# Mutating a minibinder against a DUF4398 protein

The target is a DUF4398 domain-containing protein from Sphingomonadales, possibly just one domain of it.

Target sequence: MATLISACAGSADRYPSLSLRDFERVQGQFPTADSQPEQLRPSPLPVAAVEQISDAIGEARTRHSQFLAQAEKARGVVSAARGSNPDDKRWAMALIEIAELDSHHGVTTGLLADLDALYAKASLEFQQREEVAQAQAEIAQMVASEQQTIDELAGLLGPA

Starting binder: NSKEELIEEKIKPAFGFLMKMVRKALKKGGSKSLSDSDLEELVKKVFKAMSIIEKVVKEEVED

Modelled complex:
């Protein structure tokens, strides 16, 4: 005899919406975020990758700080050279300053590219990527700010 | 470090950025080819600018 009931599962009429008690239980266990309930979770990043992220952010912050300090000096030099031409020593001094900013910016941009590659690798290996993405976002902000500064100063120096 | 190495470490980035500016200016002109006269003038401008940049860098390093 037995049975089933379970059967009834079918008790379809119980279904729906109604199993509020069941919903309450499930709600407590099932994250409401868009989790992936039956999929495996991505594996953690290897220690080497975590260290790579930390090193990249540290270097980017240092280089960006150097960029900002150099940019403050460069603004004065570029302002003094505004309206000059390449025959003028002042123009040459301004170009040298902007070129040094561009050199710092190249390092920062390279660090972002390194993290982009790490993100792609983590994606292919089904690894967690939030830490990489956070680092990418921080360095991308630096890159964008630096590029804007370089473009501004180059525009002040002369027509293209 | 020799003074010559220090000078070159400043000259290379300056030349690199100058050429970035030149390439950007040429892109704004579209794909129009340069006349021989335009190309000669461009080369002279780049050479003169680099000559002055070199003097500035030498003075900075040697003083």
């Amino acid at each position: 005899m037995a049975t089933l009931i379970s059967a009834c599962a079918g008790s379809a009429d119980r279904y729906p919406s109604l199993s509020l008690r069941d919903f309450e239980r499930v709600q407590g266990q099932f994250p409401t975020a868009d989790s992936q309930p039956e999929q495996l979770r991505p594996s953690p990043l290897p220690v080497a990758a975590v260290e790579q992220i930390s090193d990249a952010i540290g270097e980017a912050r240092t280089r960006h700080s150097q960029f900002l300090a150099q940019a403050e000096k460069a603004r004065g030099v570029v302002s003094a050279a505004r309206g000059s031409n390449p025959d003028d020593k002042r123009w040459a001094m301004a170009l040298i300053e902007i070129a040094e900013l561009d050199s710092h910016h190249g390092v920062t941009t390279g660090l972002l590219a390194d993290l982009d590659a790490l993100y792609a690798k983590a994606s292919l290996e089904f690894q967690q990527r939030e830490e990489v993405a956070q680092a990418q976002a921080e360095i991308a902000q630096m890159v964008a700010s630096e590029q804007q500064t370089i473009d501004e100063l180059a525009g002040l120096l002369g027509p293209a | 470090n020799s003074k010559e190495e220090l000078i070159e470490e400043k000259i290379k980035p300056a030349f690199g950025f100058l050429m970035k500016m030149v390439r950007k200016a040429l892109k704004k002109g579209g794909s129009k080819s340069l006349s021989d006269s335009d190309l000669e003038e461009l080369v002279k401008k780049v050479f003169k600018a680099m000559s002055i940049i070199e003097k500035v860098v030498k003075e900075e390093v040697e003083d």

The site comprises a helical stretch from K89 to S103, the loop before it (P86 to D88), helical residues I150, D151 and A154, and the tail from G158 to A160. The binder, 63 residues long, faced it with two helices, so residues numbered above 63 are always the target's.

All structures and effects here were predicted, and none was measured. Each trial mutated the incumbent, the best design so far, and was compared with it.

## Trial 1: A14S, A25Q, K55E

In binder helix 1, A14 grazed target L95, I96 and A99. Neither A25, on the same helix, nor K55, on helix 2, had a steady partner. The variant was a better predicted binder and became the incumbent. S14 kept the light contacts, Q25 rested against target P159, and E55 remained unengaged. The added contact may have helped, but no mutation was tested alone.

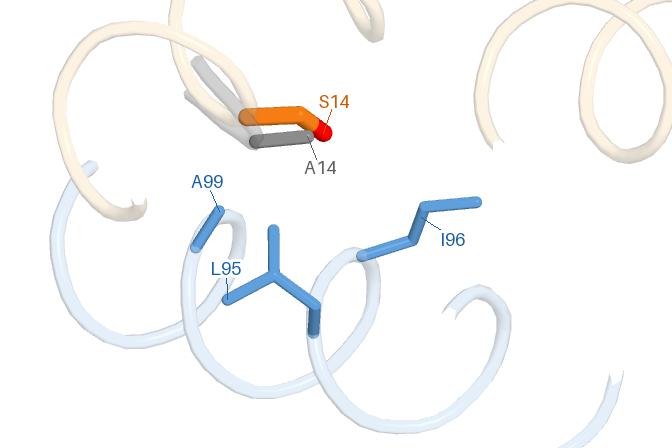
A14S near L95, I96 and A99, with the old side chain gray, the new one orange and target residues blue. These views use one predicted model apiece and draw its polar contacts as dashes; only those that persist from model to model count as bonds in the text.

## Trial 2: K24Y, I53F

Binder K24 formed a salt bridge with target D151, while I53 lay against A92, L95 and I96. The calculation strongly disfavored the pair and could not place the binder reliably. Tyrosine lacks the charge for the bridge, and phenylalanine may have crowded the hydrophobic patch.

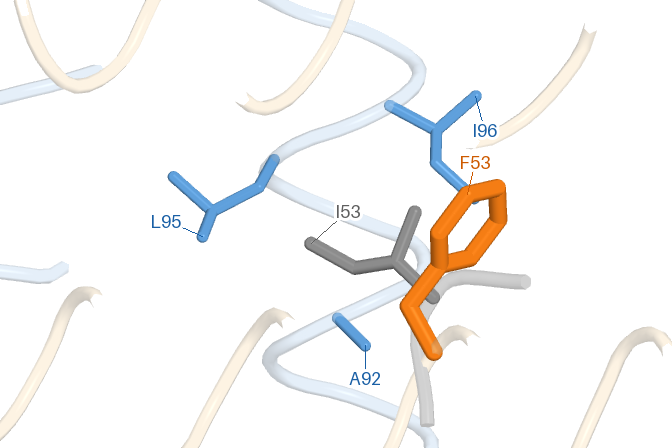
I53F beside target A92, L95 and I96.

## Trial 3: I52V

I52, on helix 2, leaned on target D87 and K89. With valine, the design was expected to be a stronger binder, and it became the incumbent. V52 kept both contacts and added A92. Being one carbon smaller, it probably let the helix settle closer.

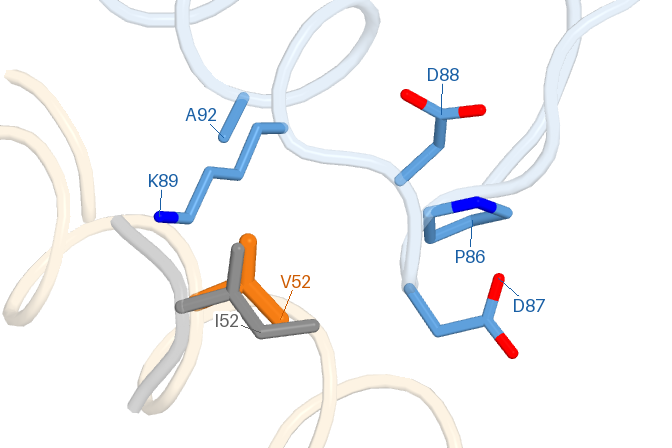
I52V beside target P86, D87, D88, K89 and A92.

## Trial 4: S14D, A49V, E59Q

Binder S14 brushed target L95, I96 and A99, A49 brushed P86 and W91, and E59 paired with K89. This combination was a far poorer predicted binder, with no dependable docking. Plausible costs were a charge against a nonpolar surface, extra bulk at 49 and a lost salt bridge.

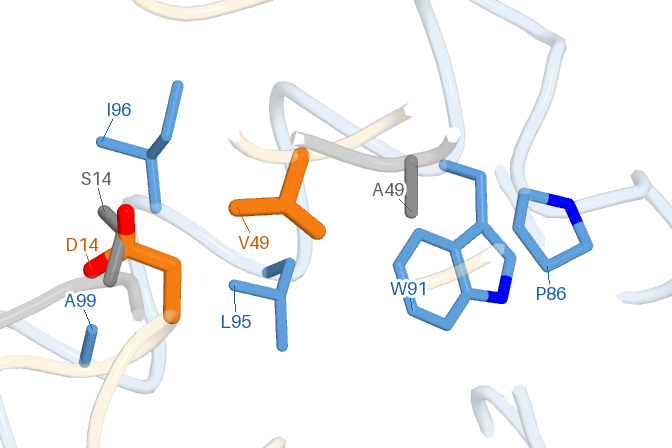
S14D and A49V laid onto the earlier pose, near target P86, W91, L95, I96 and A99.

## Trial 5: F17H, Q25A, E59Q

Binder F17 spread across target L95, I98, A99, D102, I150 and A154. Q25 met P159, and E59 bridged to K89. The result was expected to be a much weaker binder, and its position was uncertain. Histidine, smaller and more polar, probably suited the largely hydrophobic patch poorly, though the other mutations may have contributed.

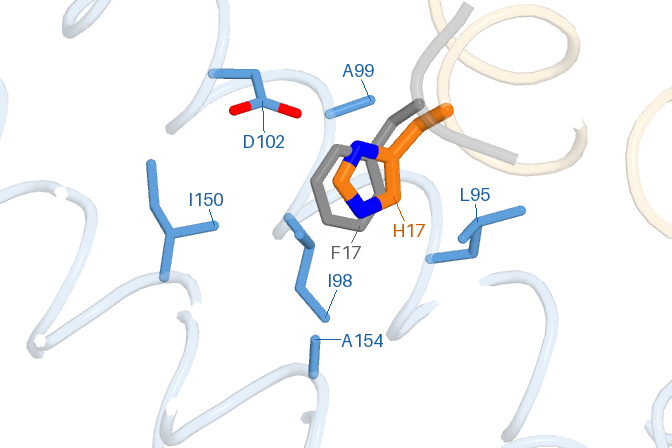
F17H among target L95, I98, A99, D102, I150 and A154.

## Trial 6: M21R, V52I, E55D

Binder M21 skimmed target W91, L95, A154, G158 and P159, and V52 touched D87, K89 and A92. By now E55 lay against K89 and formed a salt bridge with it. The calculation heavily disfavored this variant.

R21 hydrogen-bonded to the backbone of A154 and G158, binder L18 gained L95, and K48 bridged to D87. However, I52 lost A92, the shorter D55 lost K89, and F17 lost A154. The new contacts apparently could not compensate.

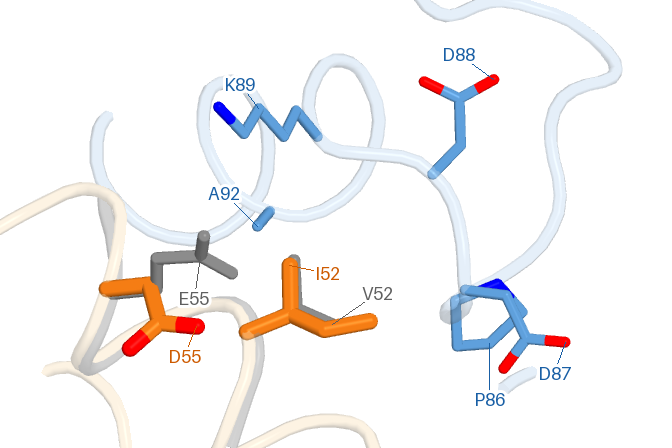
V52I and E55D near target D87, K89 and A92.

## Trial 7: M21A, E55K

M21 lightly touched target W91, L95 and the tail region, while E55 paired with K89. A far poorer predicted binder resulted, without a trustworthy pose. Alanine may have left a gap, and lysine would put like charges together.

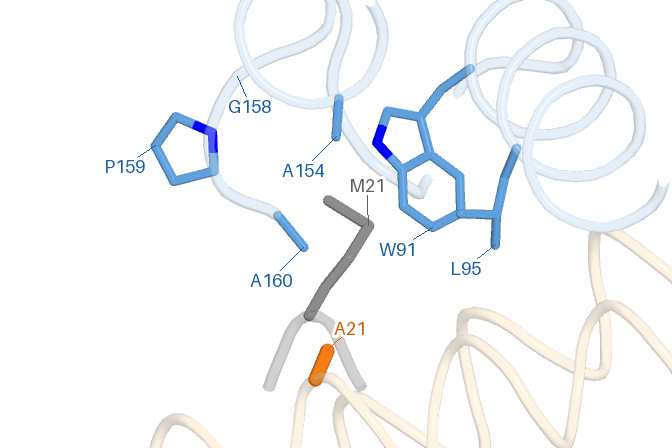
M21A near target W91, L95, A154, G158, P159 and A160.

## Trial 8: F17H, K20E, K45A

F17 covered the patch around target I98, K20 bridged to D102, and helix 2's K45 grazed A160. The variant was strongly disfavored by the calculation, which found no reliable placement. Glutamate probably repelled D102, compounding any packing lost with histidine.

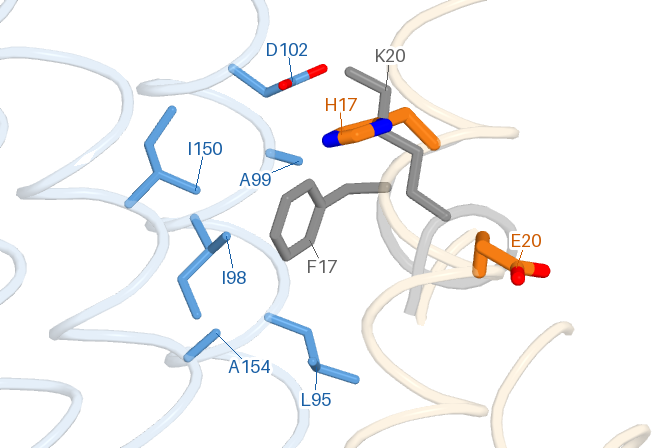
F17H and K20E near target L95, I98, A99 and D102.

## Trial 9: K10R, F17V, K48T

Binder K10 paired with target E100, F17 filled its broad patch, and K48 rested on D87. This design was expected to be a weaker binder. R10 kept the bridge and T48 the contact, but V17 no longer reached I150 or A154. Binder M21 picked up A154, while V56 lost M93. Valine's shorter reach is the likeliest cause, though it was not isolated.

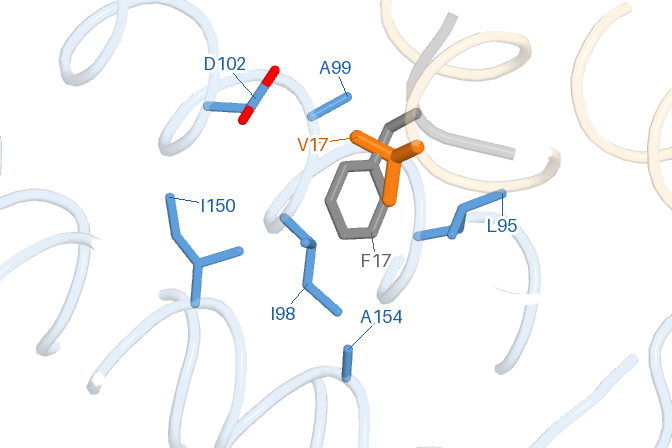
F17V among target L95, I98, A99, D102, I150 and A154.

## Trial 10: K10Y

K10, on helix 1, formed a salt bridge with target E100. Tyrosine alone made a far poorer predicted binder. Y10 only grazed E100. Since arginine had preserved the bridge, positive charge seems to be what this position needs.

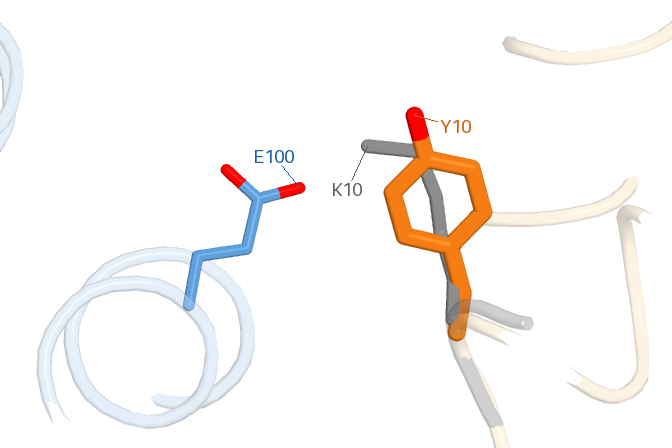
K10Y beside target E100.

## Trial 11: K20R, K24L, A49G

Binder K20 and K24 bridged to target D102 and D151 respectively, and A49 sat lightly against P86 and W91. The calculation strongly disfavored the set and left its docking unresolved. Arginine retains the charge, so suspicion falls more on leucine, which cannot pair with D151, and glycine, which tends to destabilize helices.

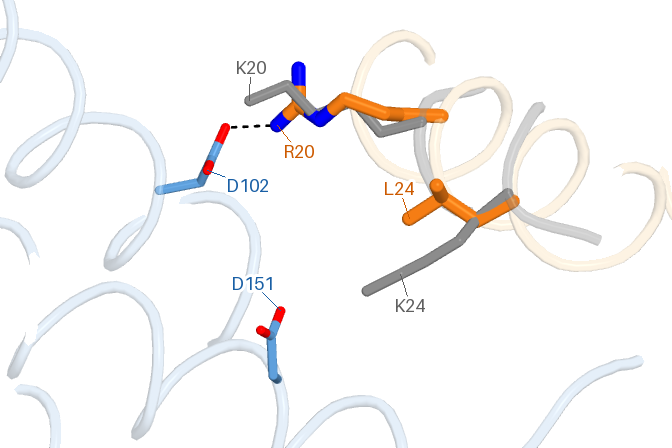
K20R and K24L near target D102 and D151.

## Trial 12: K20A, E55K

K20 paired with target D102, and E55 with K89. Replacing both gave what was expected to be a much weaker binder. Neither new residue held a steady contact. Binder K48 gained a bridge to D87, evidently too little to offset the lost pairings.

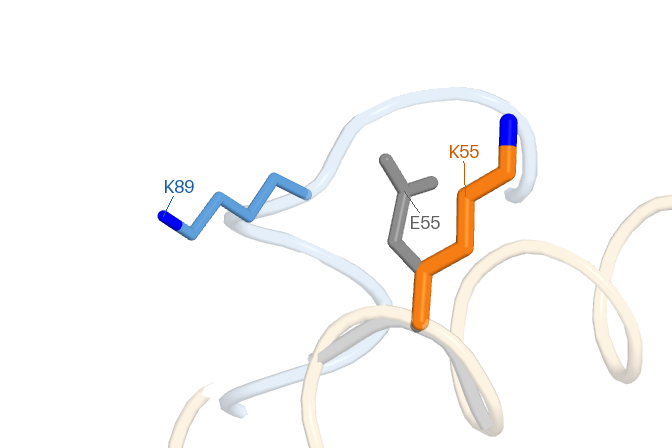
E55K beside target K89.

## Trial 13: K45R

K45 made only glancing contact with target A160. Predicted binding was essentially unchanged, so the incumbent stayed. R45 hydrogen-bonded to the A160 backbone, but a bond to a possibly mobile chain end may be worth little.

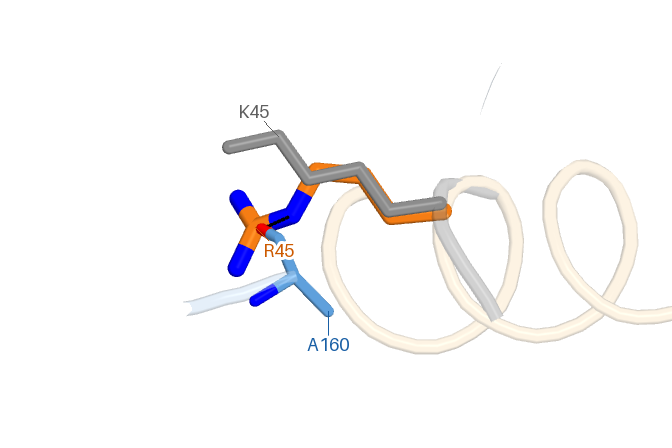
K45R beside target A160.

## Trial 14: F17L, V56L, E59P

F17 occupied the patch around target I98, V56 lay against K89, M93 and I96, and E59 bridged to K89. The variant was a much poorer predicted binder and could not be positioned with confidence. Proline removes the charge and disrupts helices, so the result says little about either leucine.

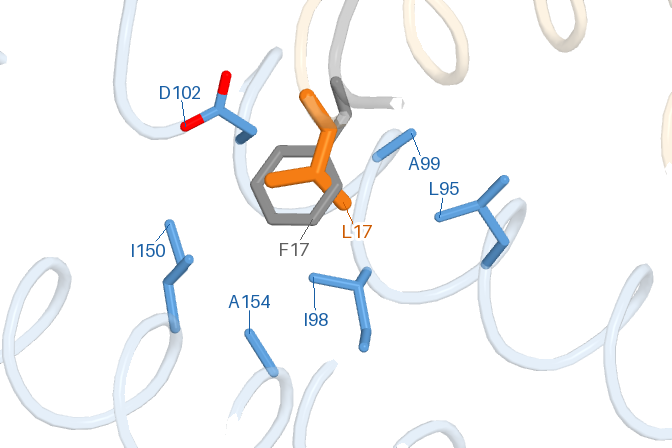
F17L among target L95, I98, A99, D102, I150 and A154.

## Trial 15: Q25I

Binder Q25 rested against target P159. The calculation strongly disfavored isoleucine here. I25 scarcely reached P159, and binder V57 lost I96. The shorter, branched side chain may have shifted the pose, though these contacts hardly explain so large an effect.

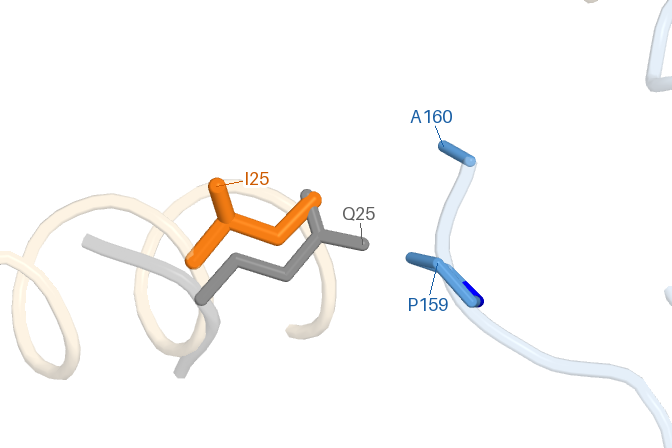
Q25I near target P159 and A160.

## Trial 16: P13I, M19F

In helix 1, P13 grazed target A99, and M19 had no steady partner. This pair was favored by the calculation and became the incumbent. I13 nestled against A99 and S103, F19 remained unengaged, and binder V56 lost M93. Isoleucine plausibly improved both packing and helix regularity, although an indirect contribution from F19 cannot be excluded.

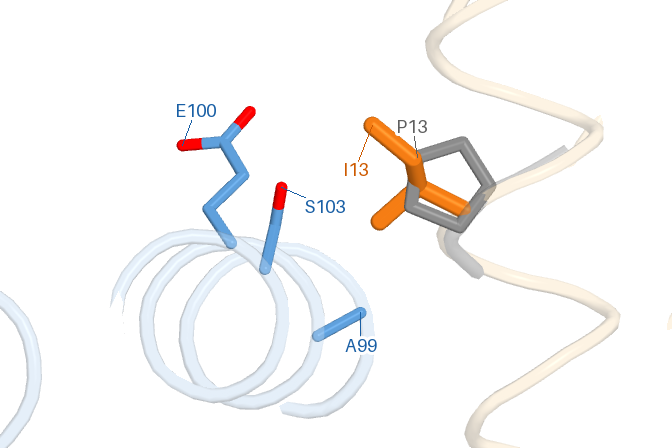
P13I near target A99, E100 and S103.

## Trial 17: L26I, K48T

Binder L26 had no lasting target contact, while K48 leaned on D87. The calculation rated the variant about level with the incumbent, which was retained. I26 stayed unengaged and T48 still touched D87, suggesting that lysine's charge mattered little there.

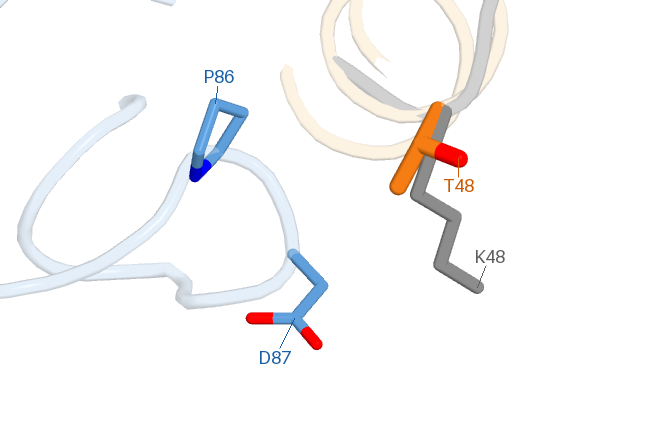
K48T near target P86 and D87.

## The final design

The best design came from trial 16 and carried P13I, A14S, M19F, A25Q, I52V and K55E. It was a far better predicted binder than the start, with a confidently modelled interface.

Final binder: NSKEELIEEKIKISFGFLFKMVRKQLKKGGSKSLSDSDLEELVKKVFKAMSVIEEVVKEEVED

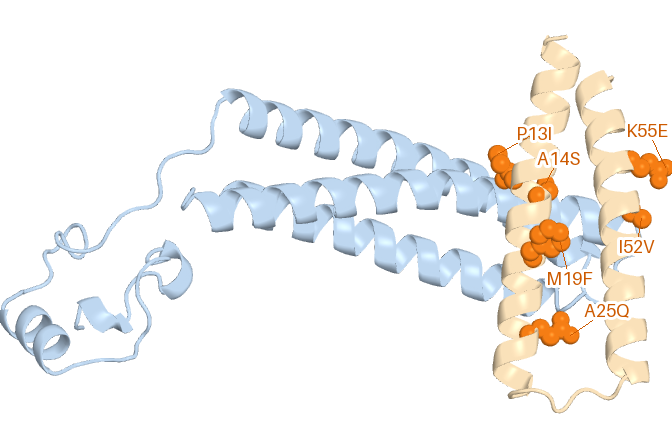
The final complex, with the target pale blue, the binder pale orange and side chains differing from the start as orange spheres.

## What this target wants

The predictions favor a hydrophobic center. On binder helix 1, F17 covered target L95, I98, A99 and I150, with I13 on A99 and S103, and L18 on W91. On helix 2, I53, V56 and V57 gathered around I96, while the compact V52 reached A92.

Around that center, they favor complementary charges: positive residues at binder 10, 20 and 24 for target E100, D102 and D151, and glutamates at 55 and 59 for K89.

The predictions argue against isoleucine at 52, tyrosine at 10 and isoleucine in place of Q25, each supported by a single mutation. Less certainly, because mutations were combined, they discourage smaller or more polar residues at 17, removing or reversing the paired charges, and putting proline or glycine in the helices. Positions 26, 45 and 48 appeared tolerant of the substitutions in trials 13 and 17, and extra hydrogen bonds to the target's tail brought no evident predicted gain.